# Fitting a nanobody to a putative CheW protein

A glutamate on one of the target's helices, within reach of several binder side chains, is the landmark of this site. The target is a putative CheW from Geobacteraceae, and the binder is a nanobody.

Target: MKDGTKRLLIFNVQERRYALGLQDVAEVMEPPPTFPIPRAPGWFKGVMNFHGSLVSVLDLAKFLKIGSAVRPGKVLVLDRCIASLALMVDRVETIVSDDNVLGEVAGSEPMVAKVLNTADGEVKLLAVEALLAELEETMNREV

Starting nanobody: DVQLQASGGGSVQAGGSLRLSCVASQNLYNFLSMGWYRQVPGSQRERVALILGGRTTYAGSVEGRFTISRDNAKNSIYLQMNNLKPEDSAVYYCRAFMFLQYWGQGTQVTVSS

The two are predicted to dock like this:
Amino acid sequence: MKDGTKRLLIFNVQERRYALGLQDVAEVMEPPPTFPIPRAPGWFKGVMNFHGSLVSVLDLAKFLKIGSAVRPGKVLVLDRCIASLALMVDRVETIVSDDNVLGEVAGSEPMVAKVLNTADGEVKLLAVEALLAELEETMNREV
Amino acid sequence: DVQLQASGGGSVQAGGSLRLSCVASQNLYNFLSMGWYRQVPGSQRERVALILGGRTTYAGSVEGRFTISRDNAKNSIYLQMNNLKPEDSAVYYCRAFMFLQYWGQGTQVTVSS
């Protein structure tokens, strides 16, 4: 009923604080070399090799239309059960228990599920399903 | 590079069933989404079924009659089509999305009354 998230990964994109359920993240890593893809949308950085599989790397700032990735950055590889996708973000702050969430309100921004009030300030819970749906719909609109 | 090979089309009478298959040249885990589309001459391609993020969705006109599935070991996706109607007649294309869209060659489905 409540989300099953017990821990949240807190990260930053363009000085904004976001969260993902830690169970949704397979790995946080330094940005690896990516292979550019001609004609791919500008918000795809390329593909990376992750344990023998190809994973698309999304410039999250560009996709959210709030800027561009800051170098050197970090990469959040999503759990494969969710998607073959990695998010390039500016930095990773910390992991917090969802017990530290003092309140929440529905998100009003694109791809933000909720705004969480924590002891260290507000955090925008990323709506991963909405992110994936927007990716698919953007590609579907292009012929 | 990504190649998709679709098969399983044919002619059936209304009320019949067909199963379409699509074999990818790559591991299905590499794709963000996979799906089936159909097209009648003179019309735009219509999305029929989609696998995205482990979830499936269907066009309203086929919901309850069509089922998309995948077999990761065979790098294959399928479309089980039951209770077929003449308006389901079309060329069916499999499609995969990674960072670009990739399309199969299409397989004709013809449903006669």

All structures and binding effects here are computed, not measured. Numbering is sequential along each chain. Each step mutates the nanobody and is compared with the baseline, the best design so far.

## Step 1

Binder Tyr29 (CDR1) packs against target Arg80, and binder Arg55 (CDR2) forms a salt bridge with target Glu129. Are tyrosine 29 to serine and arginine 55 to lysine predicted to be worth keeping?

Result: Yes, predicted binding improves, and both enter the baseline. Lys55 preserves the salt bridge, Ser29 grazes target Ser84, and binder Tyr37 gains contact with target Val143. Neither mutation can be credited alone.

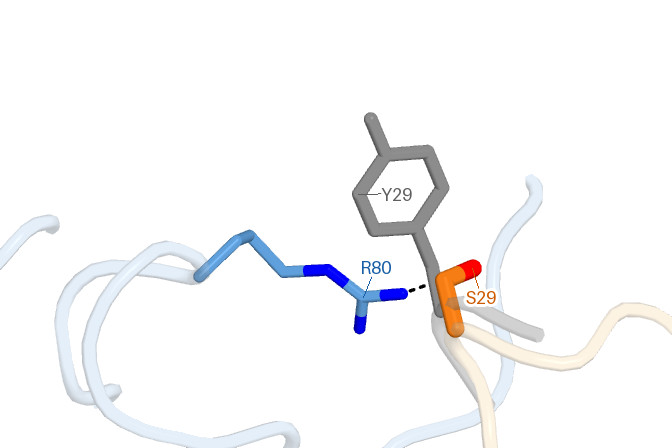
Tyrosine 29 to serine near Arg80, with the old side chain gray, the new one orange and the target blue. In every panel, a dashed line is a polar contact in that particular model; the description keeps to bonds found in a majority of the models.

## Step 2

Binder Ser29 grazes target Ser84, binder Leu32 (CDR1) rests on target Leu85, and binder Phe97 (CDR3) contacts target Phe44, Leu135 and Met139. Would you expect serine 29 to tyrosine, leucine 32 to methionine and phenylalanine 97 to valine to destabilise the complex?

Result: Yes, severe destabilisation is predicted, with no reliable pose. Valine may underfill the hydrophobic patch, but the three effects cannot be separated.

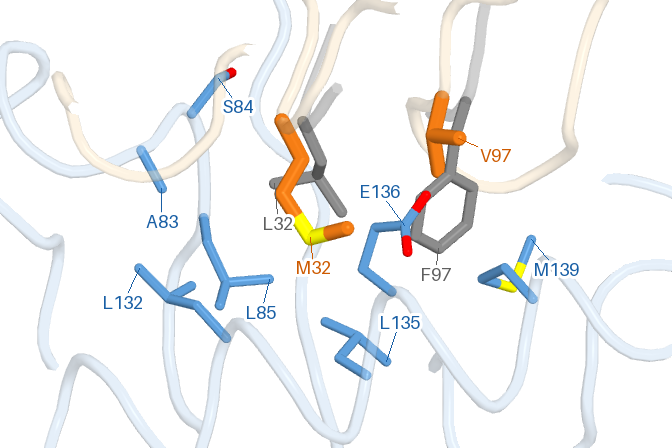
Leucine 32 to methionine and phenylalanine 97 to valine near target Leu85, Leu135 and Met139.

## Step 3

Binder Leu32 packs against target Leu85. Would leucine 32 to histidine be predicted to mature affinity?

Result: No, predicted affinity erodes sharply, and the binder's placement becomes uncertain. A rigid, polar ring probably suits this greasy spot poorly.

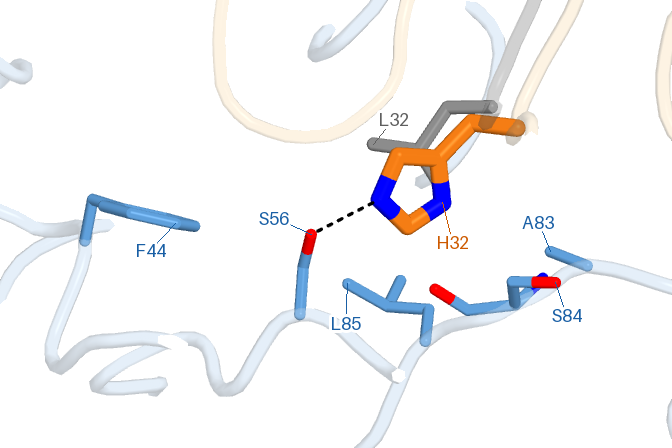
Leucine 32 to histidine near target Phe44 and Leu85.

## Step 4

A colleague expects leucine 32 to asparagine, at that same contact with target Leu85, to weaken binding. Does the prediction agree?

Result: Yes, modelled binding is weaker. Asn32 and the backbone of binder Ser29 both hydrogen-bond to target Ser84, while binder Tyr37 loses target Val143. The polar bonds apparently cannot replace hydrophobic packing.

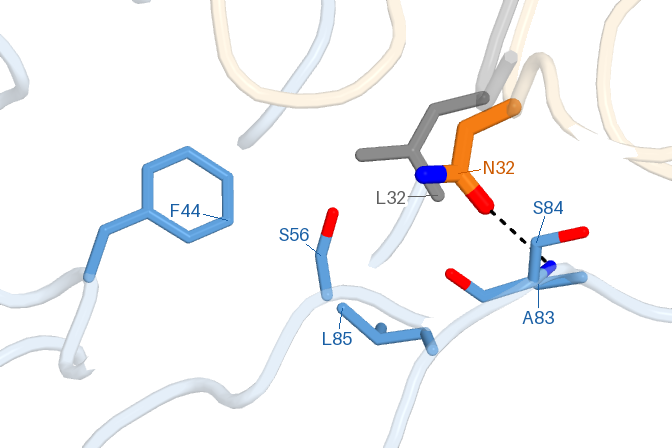
Leucine 32 to asparagine near target Ser84 and Leu85.

## Step 5

Binder Phe99 (CDR3) nestles among target Ile37, Phe44 and Val47. Should you expect phenylalanine 99 to arginine to boost binding?

Result: No, expect a steep decline, with no dependable pose. Burying a charge among nonpolar residues is probably costly.

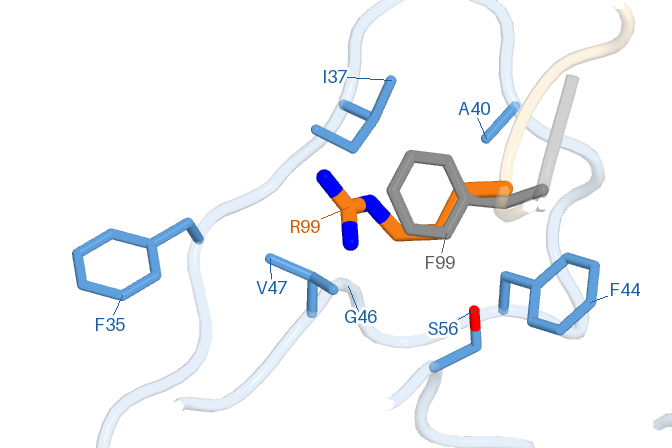
Phenylalanine 99 to arginine, laid onto the earlier pose, near target Ile37, Phe44 and Val47.

## Step 6

Binder Leu32 touches target Leu85, and binder Arg95 (CDR3) forms a salt bridge with target Glu136. Are leucine 32 to tyrosine and arginine 95 to leucine predicted to be worth adopting?

Result: No, predicted binding falls heavily, and no clear pose emerges. Added bulk, the lost charge or both could be responsible.

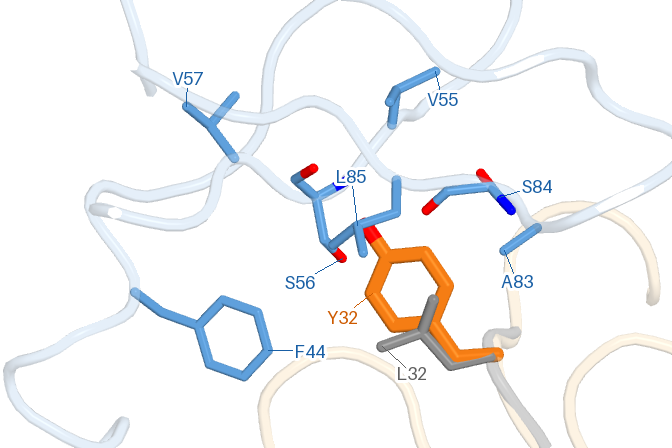
Leucine 32 to tyrosine, laid onto the earlier pose, near target Phe44 and Leu85.

## Step 7

Binder Gly53 (CDR2) just brushes target Cys81 and Ile82. Would you expect glycine 53 to phenylalanine to destabilise the complex?

Result: Yes, the modelled complex is far less stable and its arrangement uncertain. There may be too little room for a ring.

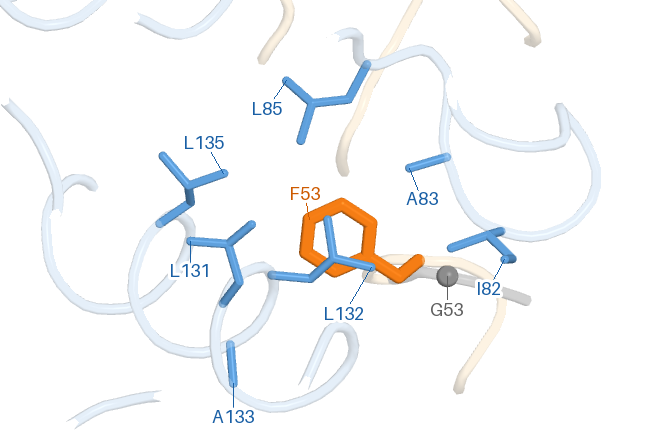
Glycine 53 to phenylalanine, laid onto the earlier pose, near target Ile82 and Leu132.

## Step 8

Binder Leu32 contacts target Leu85, while binder Gln101 (CDR3) packs on target Met139 and hydrogen-bonds to its backbone. Would leucine 32 to phenylalanine with glutamine 101 to alanine be predicted to mature affinity?

Result: No, predicted affinity drops greatly, leaving no trustworthy pose. The ring may crowd its neighbours and alanine lacks the bonding amide, but neither effect is isolated.

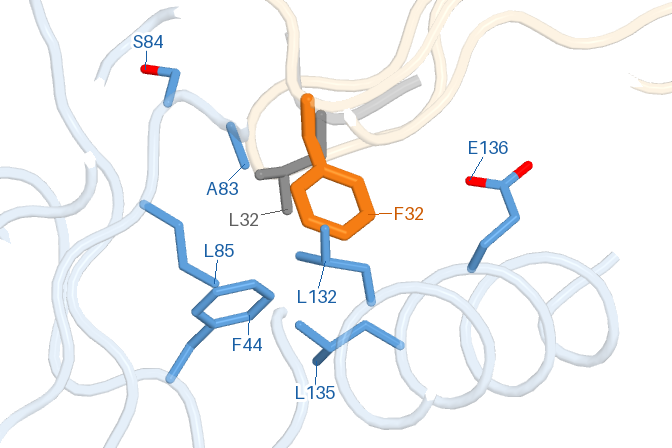
Leucine 32 to phenylalanine near target Phe44, Leu85 and Leu135.

## Step 9

Leucine 32 to methionine, alone this time, alters the binder's contact with target Leu85. Does the prediction support a colleague who expects poorer binding?

Result: Yes, predicted binding is poorer. Met32 packs on target Leu135 instead, suggesting that leucine's branched shape matters as well as its hydrophobicity.

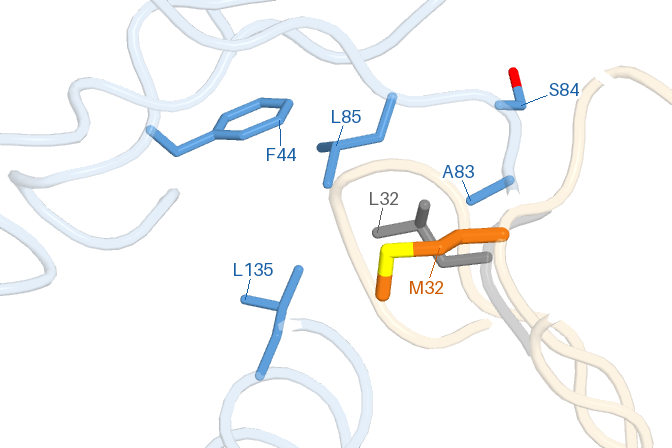
Leucine 32 to methionine near target Leu85 and Leu135.

## Step 10

Binder Arg95 pairs with target Glu136. Should you expect arginine 95 to tyrosine to boost binding?

Result: No, a large decline is predicted, without a convincing pose. Neutral tyrosine cannot form the salt bridge, which probably contributes.

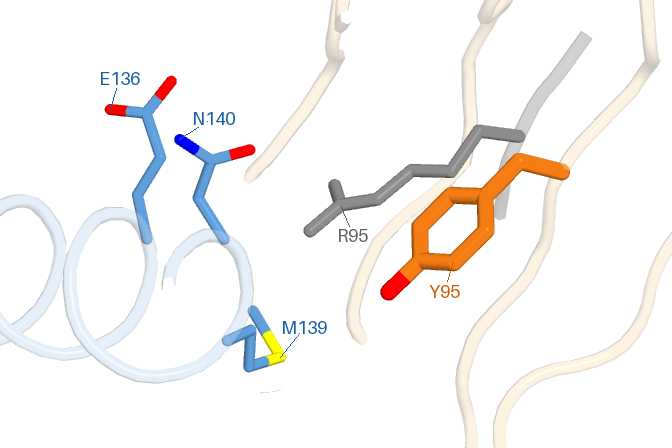
Arginine 95 to tyrosine near target Glu136, Met139 and Asn140.

## Step 11

Arginine 95 to lysine puts a different positive group at the binder's salt bridge with target Glu136. Is it predicted to be worth keeping?

Result: No, modelled binding is much weaker and the pose unresolved. Charge alone seems insufficient; arginine's reach and forked hydrogen-bonding tip may be needed.

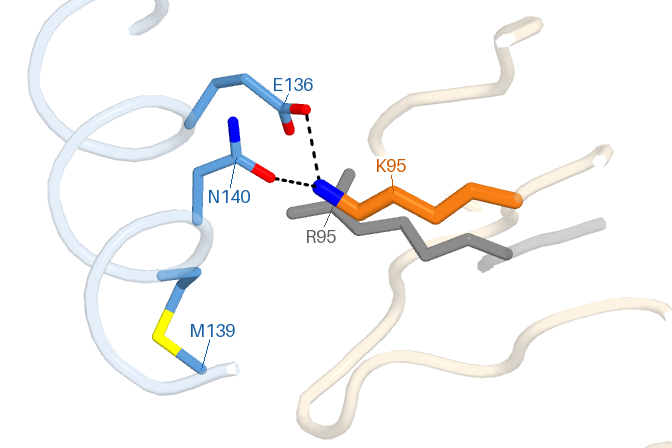
Arginine 95 to lysine near target Glu136.

## Step 12

Binder Phe99 lies against target Ile37, Phe44 and Val47. Would you expect phenylalanine 99 to tyrosine to destabilise the complex?

Result: No, stabilisation is predicted, and Tyr99 joins the baseline. Its ring keeps the same partners, so the contacts leave the gain unexplained.

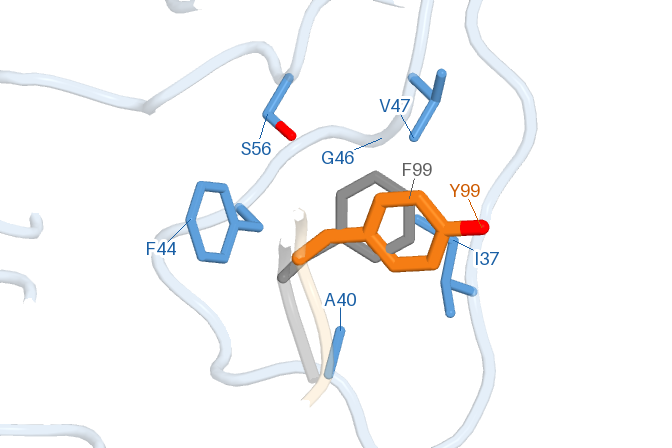
Phenylalanine 99 to tyrosine among target Ile37, Phe44 and Val47.

## Step 13

Binder Gly53 lightly touches target Ile82. Would glycine 53 to serine be predicted to mature affinity?

Result: Yes, predicted affinity rises, and Ser53 is carried forward. It hydrogen-bonds to the backbone of target Ile82, probably adding an anchor while fitting where phenylalanine could not.

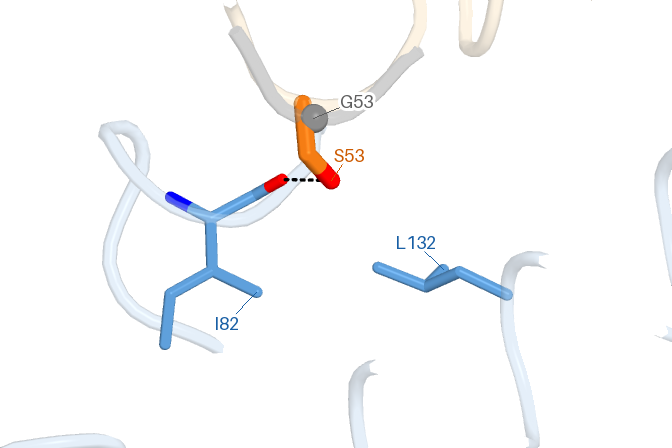
Glycine 53 to serine near target Ile82 and Leu132.

## Step 14

Binder Leu32 now contacts target Ser84 and Leu85, binder Ser33 (CDR1) hydrogen-bonds to target Glu136, and binder Phe97 covers target Phe44, Leu135 and Met139. A colleague expects poorer binding from leucine 32 to phenylalanine, serine 33 to glycine and phenylalanine 97 to tyrosine. Does the prediction agree?

Result: Yes, predicted binding is far poorer. Phe32 shifts onto target Phe44, Leu132, Leu135 and Met139, and Gly33 makes no steady contact. Binder Tyr97 and Tyr37 hydrogen-bond to target Glu136, while binder Arg95 trades that salt bridge for a hydrogen bond to target Asn140. Binder Met98 loses its backbone bond to target Ser56. The rearranged network around the glutamate may explain the decline, though no single mutation can be blamed.

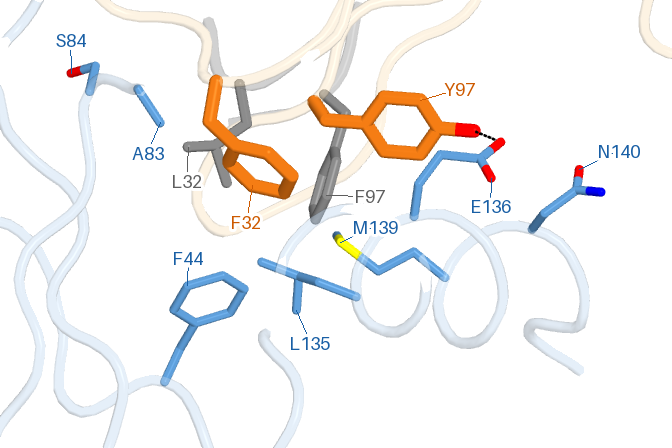
Leucine 32 to phenylalanine and phenylalanine 97 to tyrosine near target Phe44, Glu136 and Met139.

## Step 15

In CDR3, binder Tyr99 contacts target Ile37, Phe44 and Val47, binder Leu100 touches target Ile37 and Ala40, and binder Gln101 holds target Met139. Should you expect a binding boost from tyrosine 99 to isoleucine, leucine 100 to isoleucine and glutamine 101 to asparagine?

Result: Yes, a boost is predicted, and all three enter the baseline. Ile99 adds target Ala40, Gly46 and Ser56 to its partners, while Ile100 and Asn101 retain their predecessors' contacts. Binder Met98 loses its backbone bond to target Ser56. Closer hydrophobic packing may help, but the credit belongs to the set.

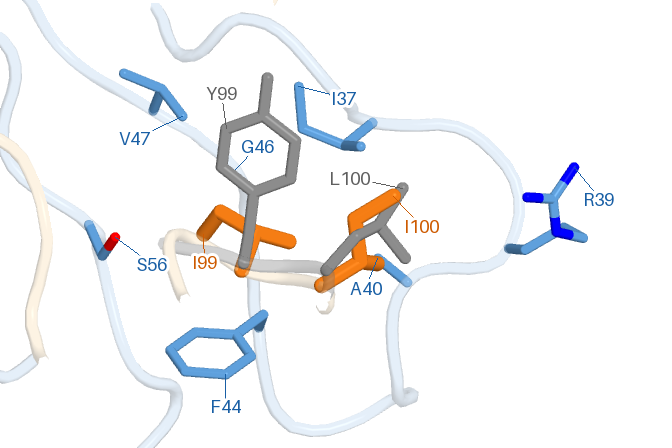
Tyrosine 99 and leucine 100 to isoleucine near target Ile37, Ala40, Phe44 and Val47.

## Step 16

Binder Asn101 packs on target Met139 and hydrogen-bonds to its backbone. Is asparagine 101 to glutamine predicted to be worth adopting?

Result: No, predicted binding declines steeply. Gln101 makes the same contacts, so they do not explain the loss. Glutamine served in earlier baselines, so the shorter amide may matter specifically beside the two isoleucines.

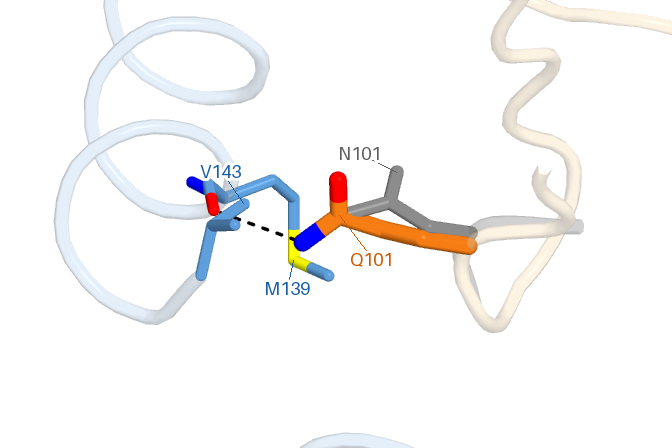
Asparagine 101 to glutamine near target Met139 and Val143.

## The best design

The step 15 design is best overall, with a confidently modelled interface and far better predicted binding than the start. It carries Ser29, Ser53, Lys55, Ile99, Ile100 and Asn101.

Final nanobody: DVQLQASGGGSVQAGGSLRLSCVASQNLSNFLSMGWYRQVPGSQRERVALILSGKTTYAGSVEGRFTISRDNAKNSIYLQMNNLKPEDSAVYYCRAFMIINYWGQGTQVTVSS

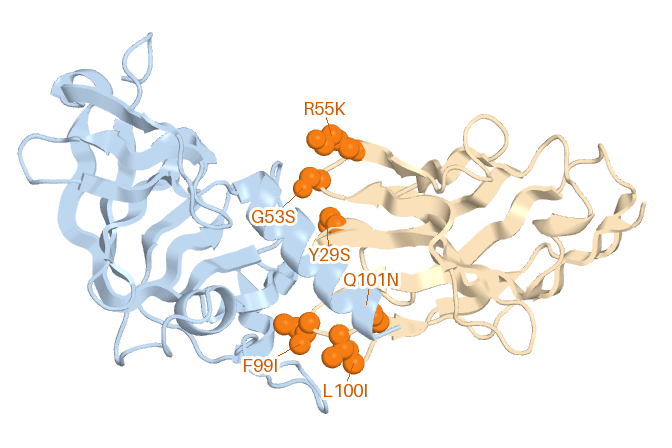
The final complex, with the target pale blue, the binder pale orange and side chains that differ from the start as orange spheres.

## What this target wants

The predictions favor polar partners for the target's acidic helix. Binder Arg95, Arg47 and Ser33 engage target Glu136, and binder Lys55 pairs with target Glu129, although only position 95 is tested alone.

They also favor well-fitted hydrophobic side chains around target Phe44: binder Leu32 against target Leu85, binder Phe97 against target Leu135 and Met139, and binder Ile99 and Ile100 against target Ile37 and Ala40. Small polar residues reach the target's backbone, with binder Ser53 bonding to Ile82 and, in the final loop, binder Asn101 to Met139.

On the binder, the predictions argue against replacing Leu32 or Arg95 even with similar residues, placing a bulky ring at 53, burying a positive charge at 99, or lengthening Asn101 beside the isoleucines.